# Reshaping a nanobody against a Dictyoglomus HEAT repeat protein

The starting design is a 120-residue nanobody, and the model cannot say with confidence how it sits on its target, a HEAT repeat domain-containing protein from Dictyoglomus (possibly just one domain of it). Every structure and outcome here is computed, with no affinity measured.

Target sequence: MRNELVEVFVKYGKSIIPILIERLKEEDLEIKSSTIIALGRIGDKSVVPHIVEVLNNHEELAVVCAGALAKIGDKSALCQTSYNIRIKFYRTSFYARKDKKAS

Starting nanobody: QVQLQESGGGLVQPGGSLRLSCTASESNVPFLLMGWYRQISGKERELVARINLRTGRIDYSDSVKGRFTITRDNTKNTVYLQMNSLKRGDTAVYYCNAYRLVDGRLRGIWGQGTQVTVSS

Modelled complex:
Amino acid sequence: MRNELVEVFVKYGKSIIPILIERLKEEDLEIKSSTIIALGRIGDKSVVPHIVEVLNNHEELAVVCAGALAKIGDKSALCQTSYNIRIKFYRTSFYARKDKKAS
Amino acid sequence: QVQLQESGGGLVQPGGSLRLSCTASESNVPFLLMGWYRQISGKERELVARINLRTGRIDYSDSVKGRFTITRDNTKNTVYLQMNSLKRGDTAVYYCNAYRLVDGRLRGIWGQGTQVTVSS
Repeated sequence: MRNELVEVFVKYGKSIIPILIERLKEEDLEIKSSTIIALGRIGDKSVVPHIVEVLNNHEELAVVCAGALAKIGDKSALCQTSYNIRIKFYRTSFYARKDKKAS
Repeated sequence: QVQLQESGGGLVQPGGSLRLSCTASESNVPFLLMGWYRQISGKERELVARINLRTGRIDYSDSVKGRFTITRDNTKNTVYLQMNSLKRGDTAVYYCNAYRLVDGRLRGIWGQGTQVTVSS
């Protein structure tokens, strides 16, 4: 169902963007996630600020947001996103030792 | 199929307390997030509390901060919502919710809902 709905949104292209921006306000993370995927596939740079806002406020969606920004191809937002994702993942992976030092 | 089992709702006076519990059935893909949303009559479903099962990070809506506490049982796929200092505005159907990452996509599962009624 979710994959089919994303395909429908992408077929409408740029014209559906205002509706998708309203969908980003939904509290359900699955709805936010599918909406971000659709926005990334549409590829309009005008949505980049909206995706960055979600990335900054919802760490659970950081990977999905980064994927969408990469598809849009905005190099400035992509660089900032990669840095923010690495910082957040450092906090969650801090206790894991990196045993590759001996190589 | 994966299912959520909820318990703990009911009727309580203002200022009272209730505890909700939610257990997810076994899944071949780990759960990332569990928590509760609520639907107040005539309004859209809203987040109440959610815990990231990987990191332990907890998010509360502003309306419940300081009154509600979400906790997890580390040995089970179970979360609890302790609701203290309940107000009439907390009356709602409370839905347990869990998310998994399946094929790179976030997939949500919802409970059937538990009525919480705060009334004198």

Residues are numbered sequentially along each chain, without an antibody numbering scheme. Each candidate carries mutations made to the running best and is compared with it.

1. Tyr99Leu/Arg107Leu puts leucine at two positions in the binder's CDR3, neither of which has known contacts. After these mutations, the binder is predicted to show a loss in affinity relative to the starting design. Its placement remains uncertain, so contacts offer no explanation.

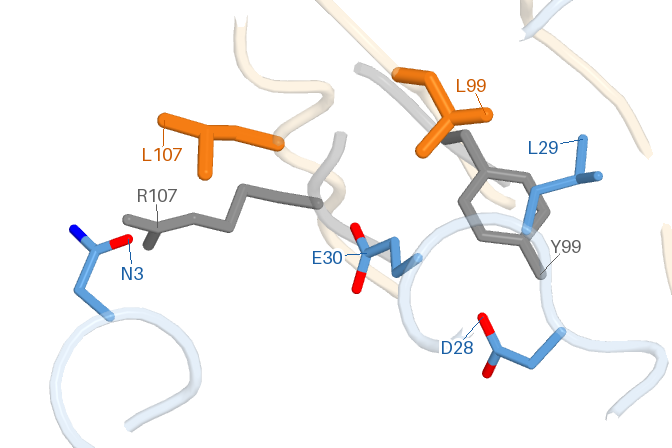
Tyr99Leu/Arg107Leu near target Asn3, Asp28, Leu29 and Glu30, with old side chains gray, new ones orange and target residues blue, as in all the close-ups. Each close-up shows one of several predicted models, with close polar atoms joined by dashes; the text counts only contacts that most of the models share.

2. Arg107Tyr trades the same unplaced arginine for an aromatic ring. Carrying it, the binder forms a stronger predicted interaction than the starting design does. A credible pose appears, with Tyr107 resting against target Asn3, and the ring may help settle CDR3 there. This becomes the running best.

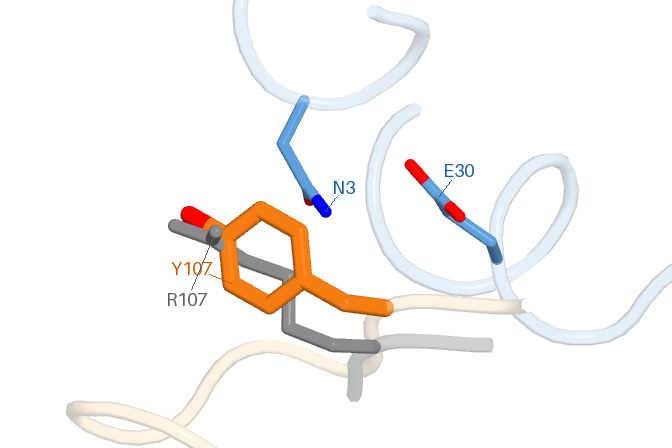
Arg107Tyr with target Asn3 and Glu30.

3. Arg50Leu/Tyr99Asp changes two residues in the new interface. Arg50, in CDR2, lies against target Leu29 and forms a salt bridge with Glu60. Tyr99 hydrogen-bonds to target Asp28 and the Leu29 backbone while touching Leu29 and Glu30. The variant is predicted to bind far less avidly than the running best. It has no reliable placement, plausibly because it removes a positive charge and adds a negative one opposite an acidic surface.

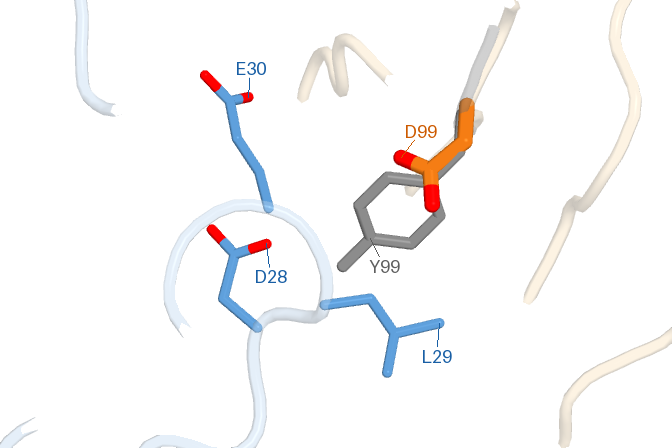
Tyr99Asp laid onto the earlier pose, with target Asp28, Leu29 and Glu30.

4. Leu106Gly/Gly108Phe alters two CDR3 residues that hydrogen-bond through backbone atoms, Leu106 to target Asn3 and Gly108 to Glu30. Leu106 also leans on target Leu29. The computed result for binding is a large loss, and the pose becomes uncertain. Glycine gives up a hydrophobic contact and phenylalanine may crowd a close backbone approach, so either could be responsible.

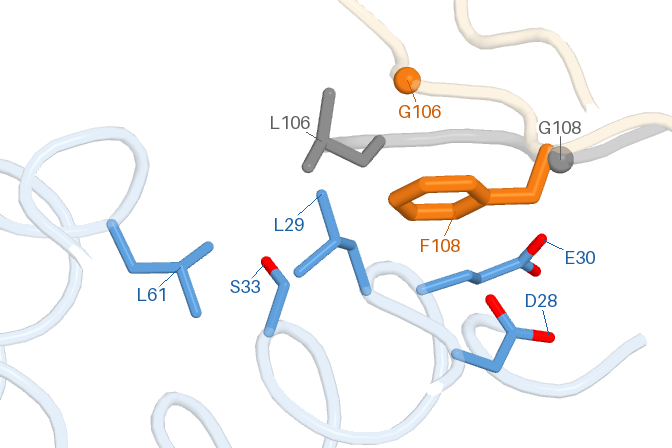
Leu106Gly/Gly108Phe laid onto the earlier pose, with target Asp28, Leu29, Glu30, Ser33 and Leu61.

5. Tyr99Leu/Leu106Phe replaces both the hydrogen-bonding tyrosine and the leucine that shares target Leu29 with it. With these mutations, predicted binding is severely compromised. The model finds no convincing arrangement. Leucine cannot make tyrosine's side-chain hydrogen bonds, and a rigid ring may fit poorly at 106, but the two effects cannot be separated.

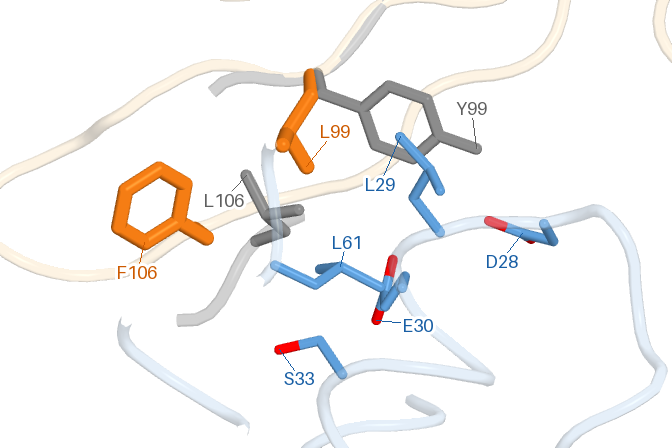
Tyr99Leu/Leu106Phe laid onto the earlier pose, with target Asp28, Leu29, Glu30, Ser33 and Leu61.

6. Tyr99Phe removes only the hydroxyl from the residue that bonds to target Asp28 and the Leu29 backbone. The modelled grip loosens sharply, and the binder loses its defined position. Since the ring is still there, this suggests that the hydroxyl's hydrogen bonds are central to the interface.

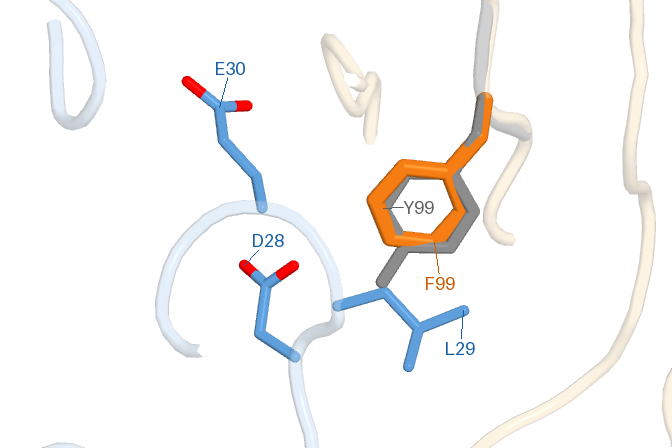
Tyr99Phe laid onto the earlier pose, with target Asp28, Leu29 and Glu30.

7. Arg50Met keeps a long side chain but drops the charge that pairs with target Glu60. The binder is expected to show a loss in affinity relative to the running best. It adopts a different pose, with Met50 against target Val63. Arginine's charge probably helps orient it on the acidic surface.

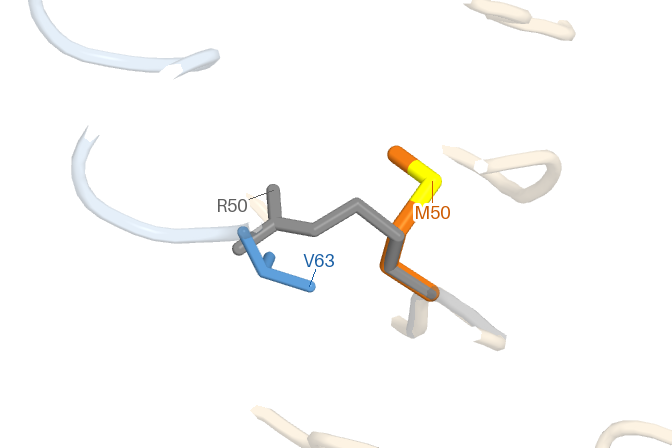
Arg50Met with target Val63, the old binder laid onto the new pose.

8. Arg50Leu/Gly104Ile removes the arginine's contacts with target Leu29 and Glu60 and enlarges a CDR3 glycine that only grazes target Val64. The predicted interaction is much weaker than that of the running best, with no dependable pose. Losing the charge is a likely contributor, though a branched residue at 104 could also strain the loop.

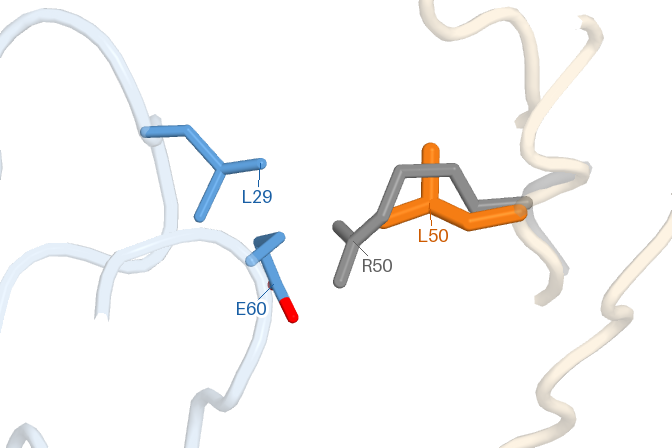
Arg50Leu laid onto the earlier pose, with target Leu29 and Glu60.

9. Arg57Leu/Tyr99Asn replaces a CDR2 arginine that forms a salt bridge with target Glu59, along with the tyrosine bonded to Asp28 and Leu29. The variant is predicted to bind less avidly than the running best. The pose shifts, and binder Leu33 meets target Leu29. Leu57 still touches Glu59 but cannot pair with its charge, while Asn99 only brushes Leu29 and Glu30, apparently too short to make tyrosine's hydrogen bonds.

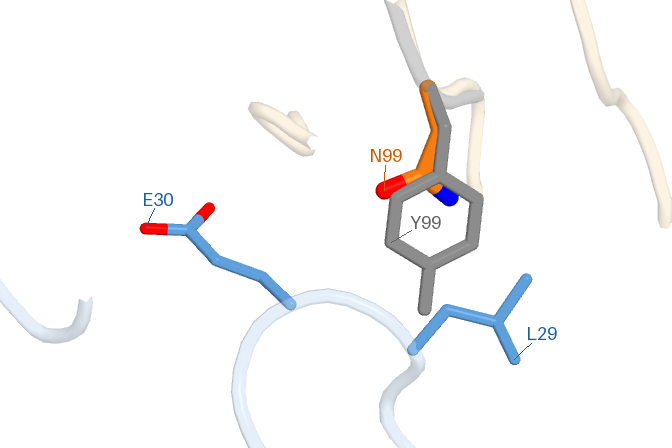
Tyr99Asn with target Leu29 and Glu30, the old binder laid onto the new pose.

10. Leu106Ile/Tyr107Leu changes the neighbouring CDR3 residues that meet target Asn3, of which Leu106 also touches Leu29. The computed result is a loss in binding, and the placement is again unclear. The ring that first brought a defined pose is gone, although isoleucine's branching near the backbone may matter too.

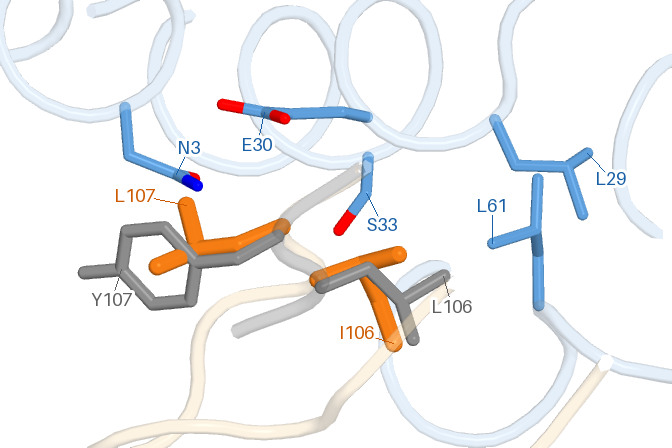
Leu106Ile/Tyr107Leu laid onto the earlier pose, with target Asn3, Leu29, Glu30, Ser33 and Leu61.

11. Arg50Trp puts a large aromatic group where arginine meets target Leu29 and Glu60. With this mutation, predicted binding is badly compromised, and the model cannot settle on a pose. Like methionine and leucine, tryptophan lacks the positive charge, and its bulk may be a further burden.

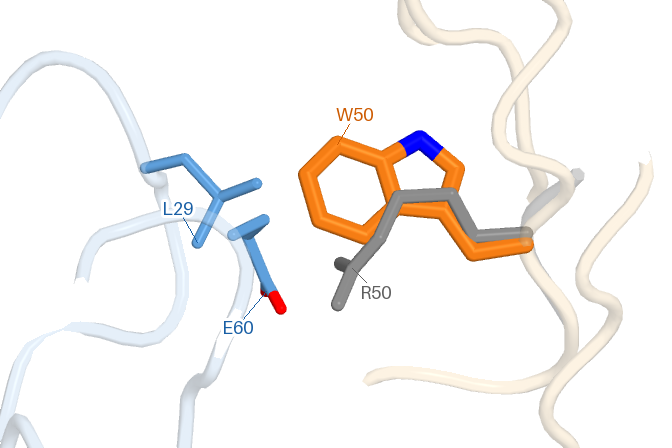
Arg50Trp laid onto the earlier pose, with target Leu29 and Glu60.

12. Thr55His/Leu106Met changes a CDR2 threonine with no consistent target contact and the leucine beside target Asn3 and Leu29. The modelled grip tightens. His55 hydrogen-bonds to target Glu59 and rests on Thr92, while Met106 lies across Leu29 and Glu30, a residue Tyr99 no longer presses against. Histidine's polar reach and methionine's flexibility could each help. Both carry forward in the new running best.

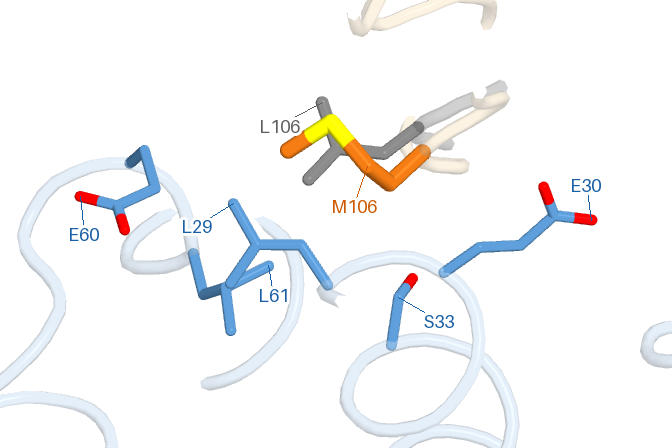
Leu106Met with target Leu29, Glu30, Ser33, Glu60 and Leu61, the old binder laid onto the new pose.

13. His55Ile/Gly108Ser replaces the histidine touching target Glu59 and Thr92 and the glycine with a backbone hydrogen bond to Glu30. The binder is predicted to show a large loss in affinity, and no trustworthy pose remains. Isoleucine cannot supply histidine's hydrogen bond, and even a small side chain at 108 may disturb the loop.

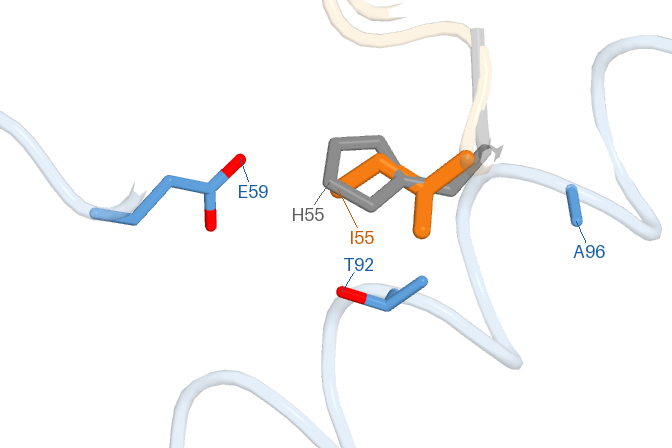
His55Ile laid onto the earlier pose, with target Glu59, Thr92 and Ala96.

14. Gly56Met adds a side chain at a CDR2 position that makes no regular contact with the target. The predicted interaction roughly matches that of the running best. Met56 finds no lasting partner either, which probably explains the indifference, and the glycine stays.

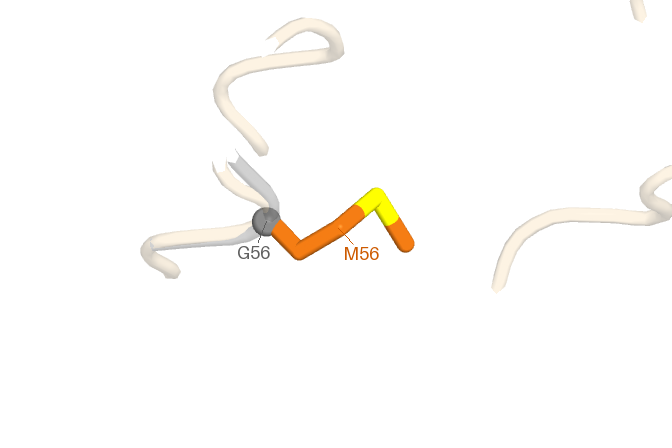
Gly56Met, the old binder laid onto the new pose, with no target residue close enough to draw.

15. Leu32His/His55Leu changes a CDR1 leucine in light contact with target Glu60 and the histidine against Glu59 and Thr92. The variant is expected to bind less avidly than the running best. Neither new residue holds a contact. CDR3 adjusts: Tyr99 takes over target Glu30 from Met106, which reaches Leu61, and binder Leu101 meets target Val63. These gains apparently fail to offset the contacts lost at 32 and 55.

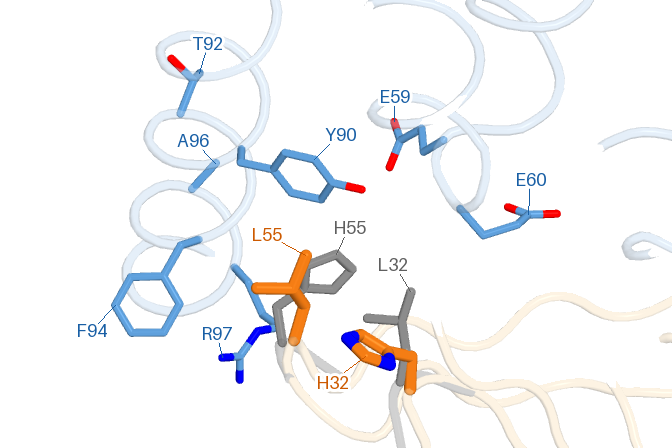
Leu32His/His55Leu with target Glu59, Glu60, Thr92 and nearby residues.

16. Leu33Ala/Asp59Arg shrinks a CDR1 leucine lying against target Glu60 and reverses the charge of a CDR2 aspartate close to that same glutamate. The computed result is a large gain in binding. Arg59 forms a salt bridge with target Glu27 and contacts His58, while Ala33 just skims Leu29 and Glu60. Binder Leu32 settles on Glu60, and framework residues Tyr37 and Leu47 meet Asp28 and Glu27, respectively. Arg50 gives up its bridge to Glu60, and binder Trp110 leaves Asp28. Turning repulsion into attraction is a plausible cause, though the smaller alanine may also allow a closer fit. This becomes the running best.

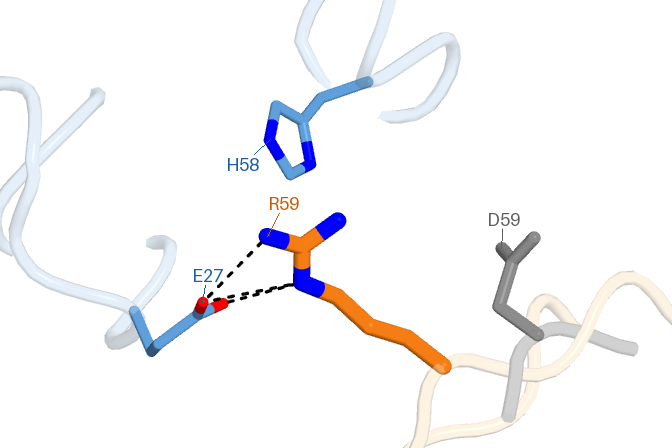
Asp59Arg with target Glu27 and His58.

17. Arg57Glu/Tyr99Glu places acids at an arginine that now only grazes target Asn57 and at the tyrosine bonded to Asp28 and the Leu29 backbone. The modelled grip loosens greatly. In a different pose, Glu99 touches target Leu5 and pairs with Arg23. Glu57 contacts target Glu26 and hydrogen-bonds to the Glu27 backbone, but sits near that residue's like charge. The acidic site probably repels the added glutamates, and tyrosine's bonds are lost as well.

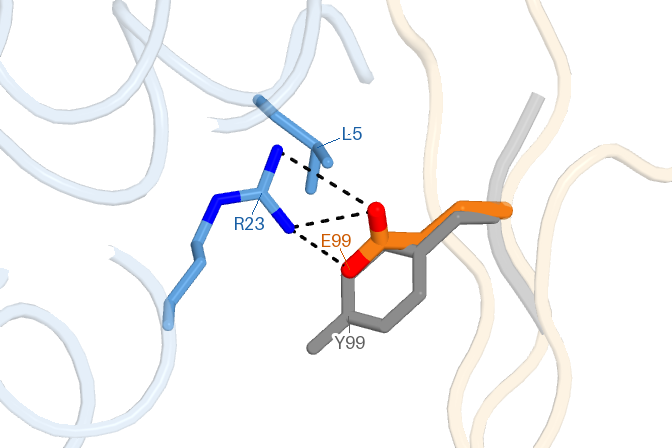
Tyr99Glu with target Leu5 and Arg23, the old binder laid onto the new pose.

The best design overall is candidate 16, which carries Leu33Ala/Thr55His/Asp59Arg/Leu106Met/Arg107Tyr. It is predicted to bind far better than the starting design, with a confidently modelled interface.

Final nanobody: QVQLQESGGGLVQPGGSLRLSCTASESNVPFLAMGWYRQISGKERELVARINLRHGRIRYSDSVKGRFTITRDNTKNTVYLQMNSLKRGDTAVYYCNAYRLVDGRMYGIWGQGTQVTVSS

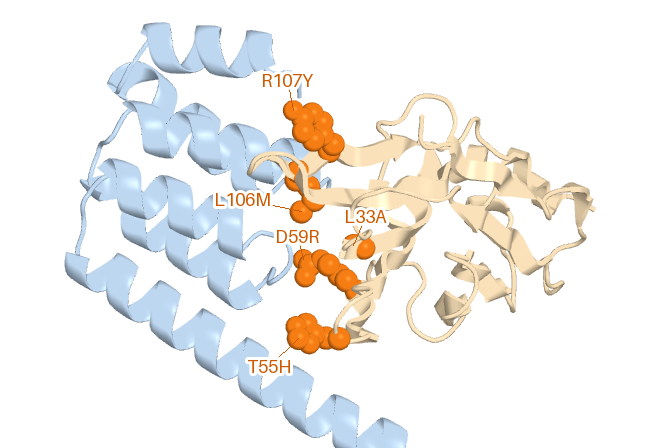
The whole final complex, with the target pale blue, the binder pale orange and side chains that differ from the start as orange spheres.

The predictions favor a binder that meets the target's two acidic loops, around Glu27 and Glu59, with positive charges and hydrogen-bond donors. Arginines at binder positions 50 and 59 pair with target Glu27, and Arg54 pairs with Glu59. Binder Asn52 bonds to target Glu59 and Glu60, while a polar histidine at 55 touches Glu59 and bonds to Thr92. Framework Tyr37 and Leu47 add contacts at Glu27. Positions 37, 47, 52 and 54 were never varied, so their roles rest on the model alone.

In CDR3, the clearest preference is for tyrosine at 99, which covers target Leu29 and bonds to its backbone and to Asp28. Tyrosine at 107 helped establish the pose, although it is not among the final contacts. Flexible methionine at 106, which spans target Leu29, Glu30, Glu60 and Leu61, glycine at 108 and alanine at 33 are also favored, but these positions were only changed in pairs.

The predictions argue against acidic side chains facing these loops, hydrophobic replacements at 50 or 55, losing the hydroxyl at 99 and adding a side chain at 108.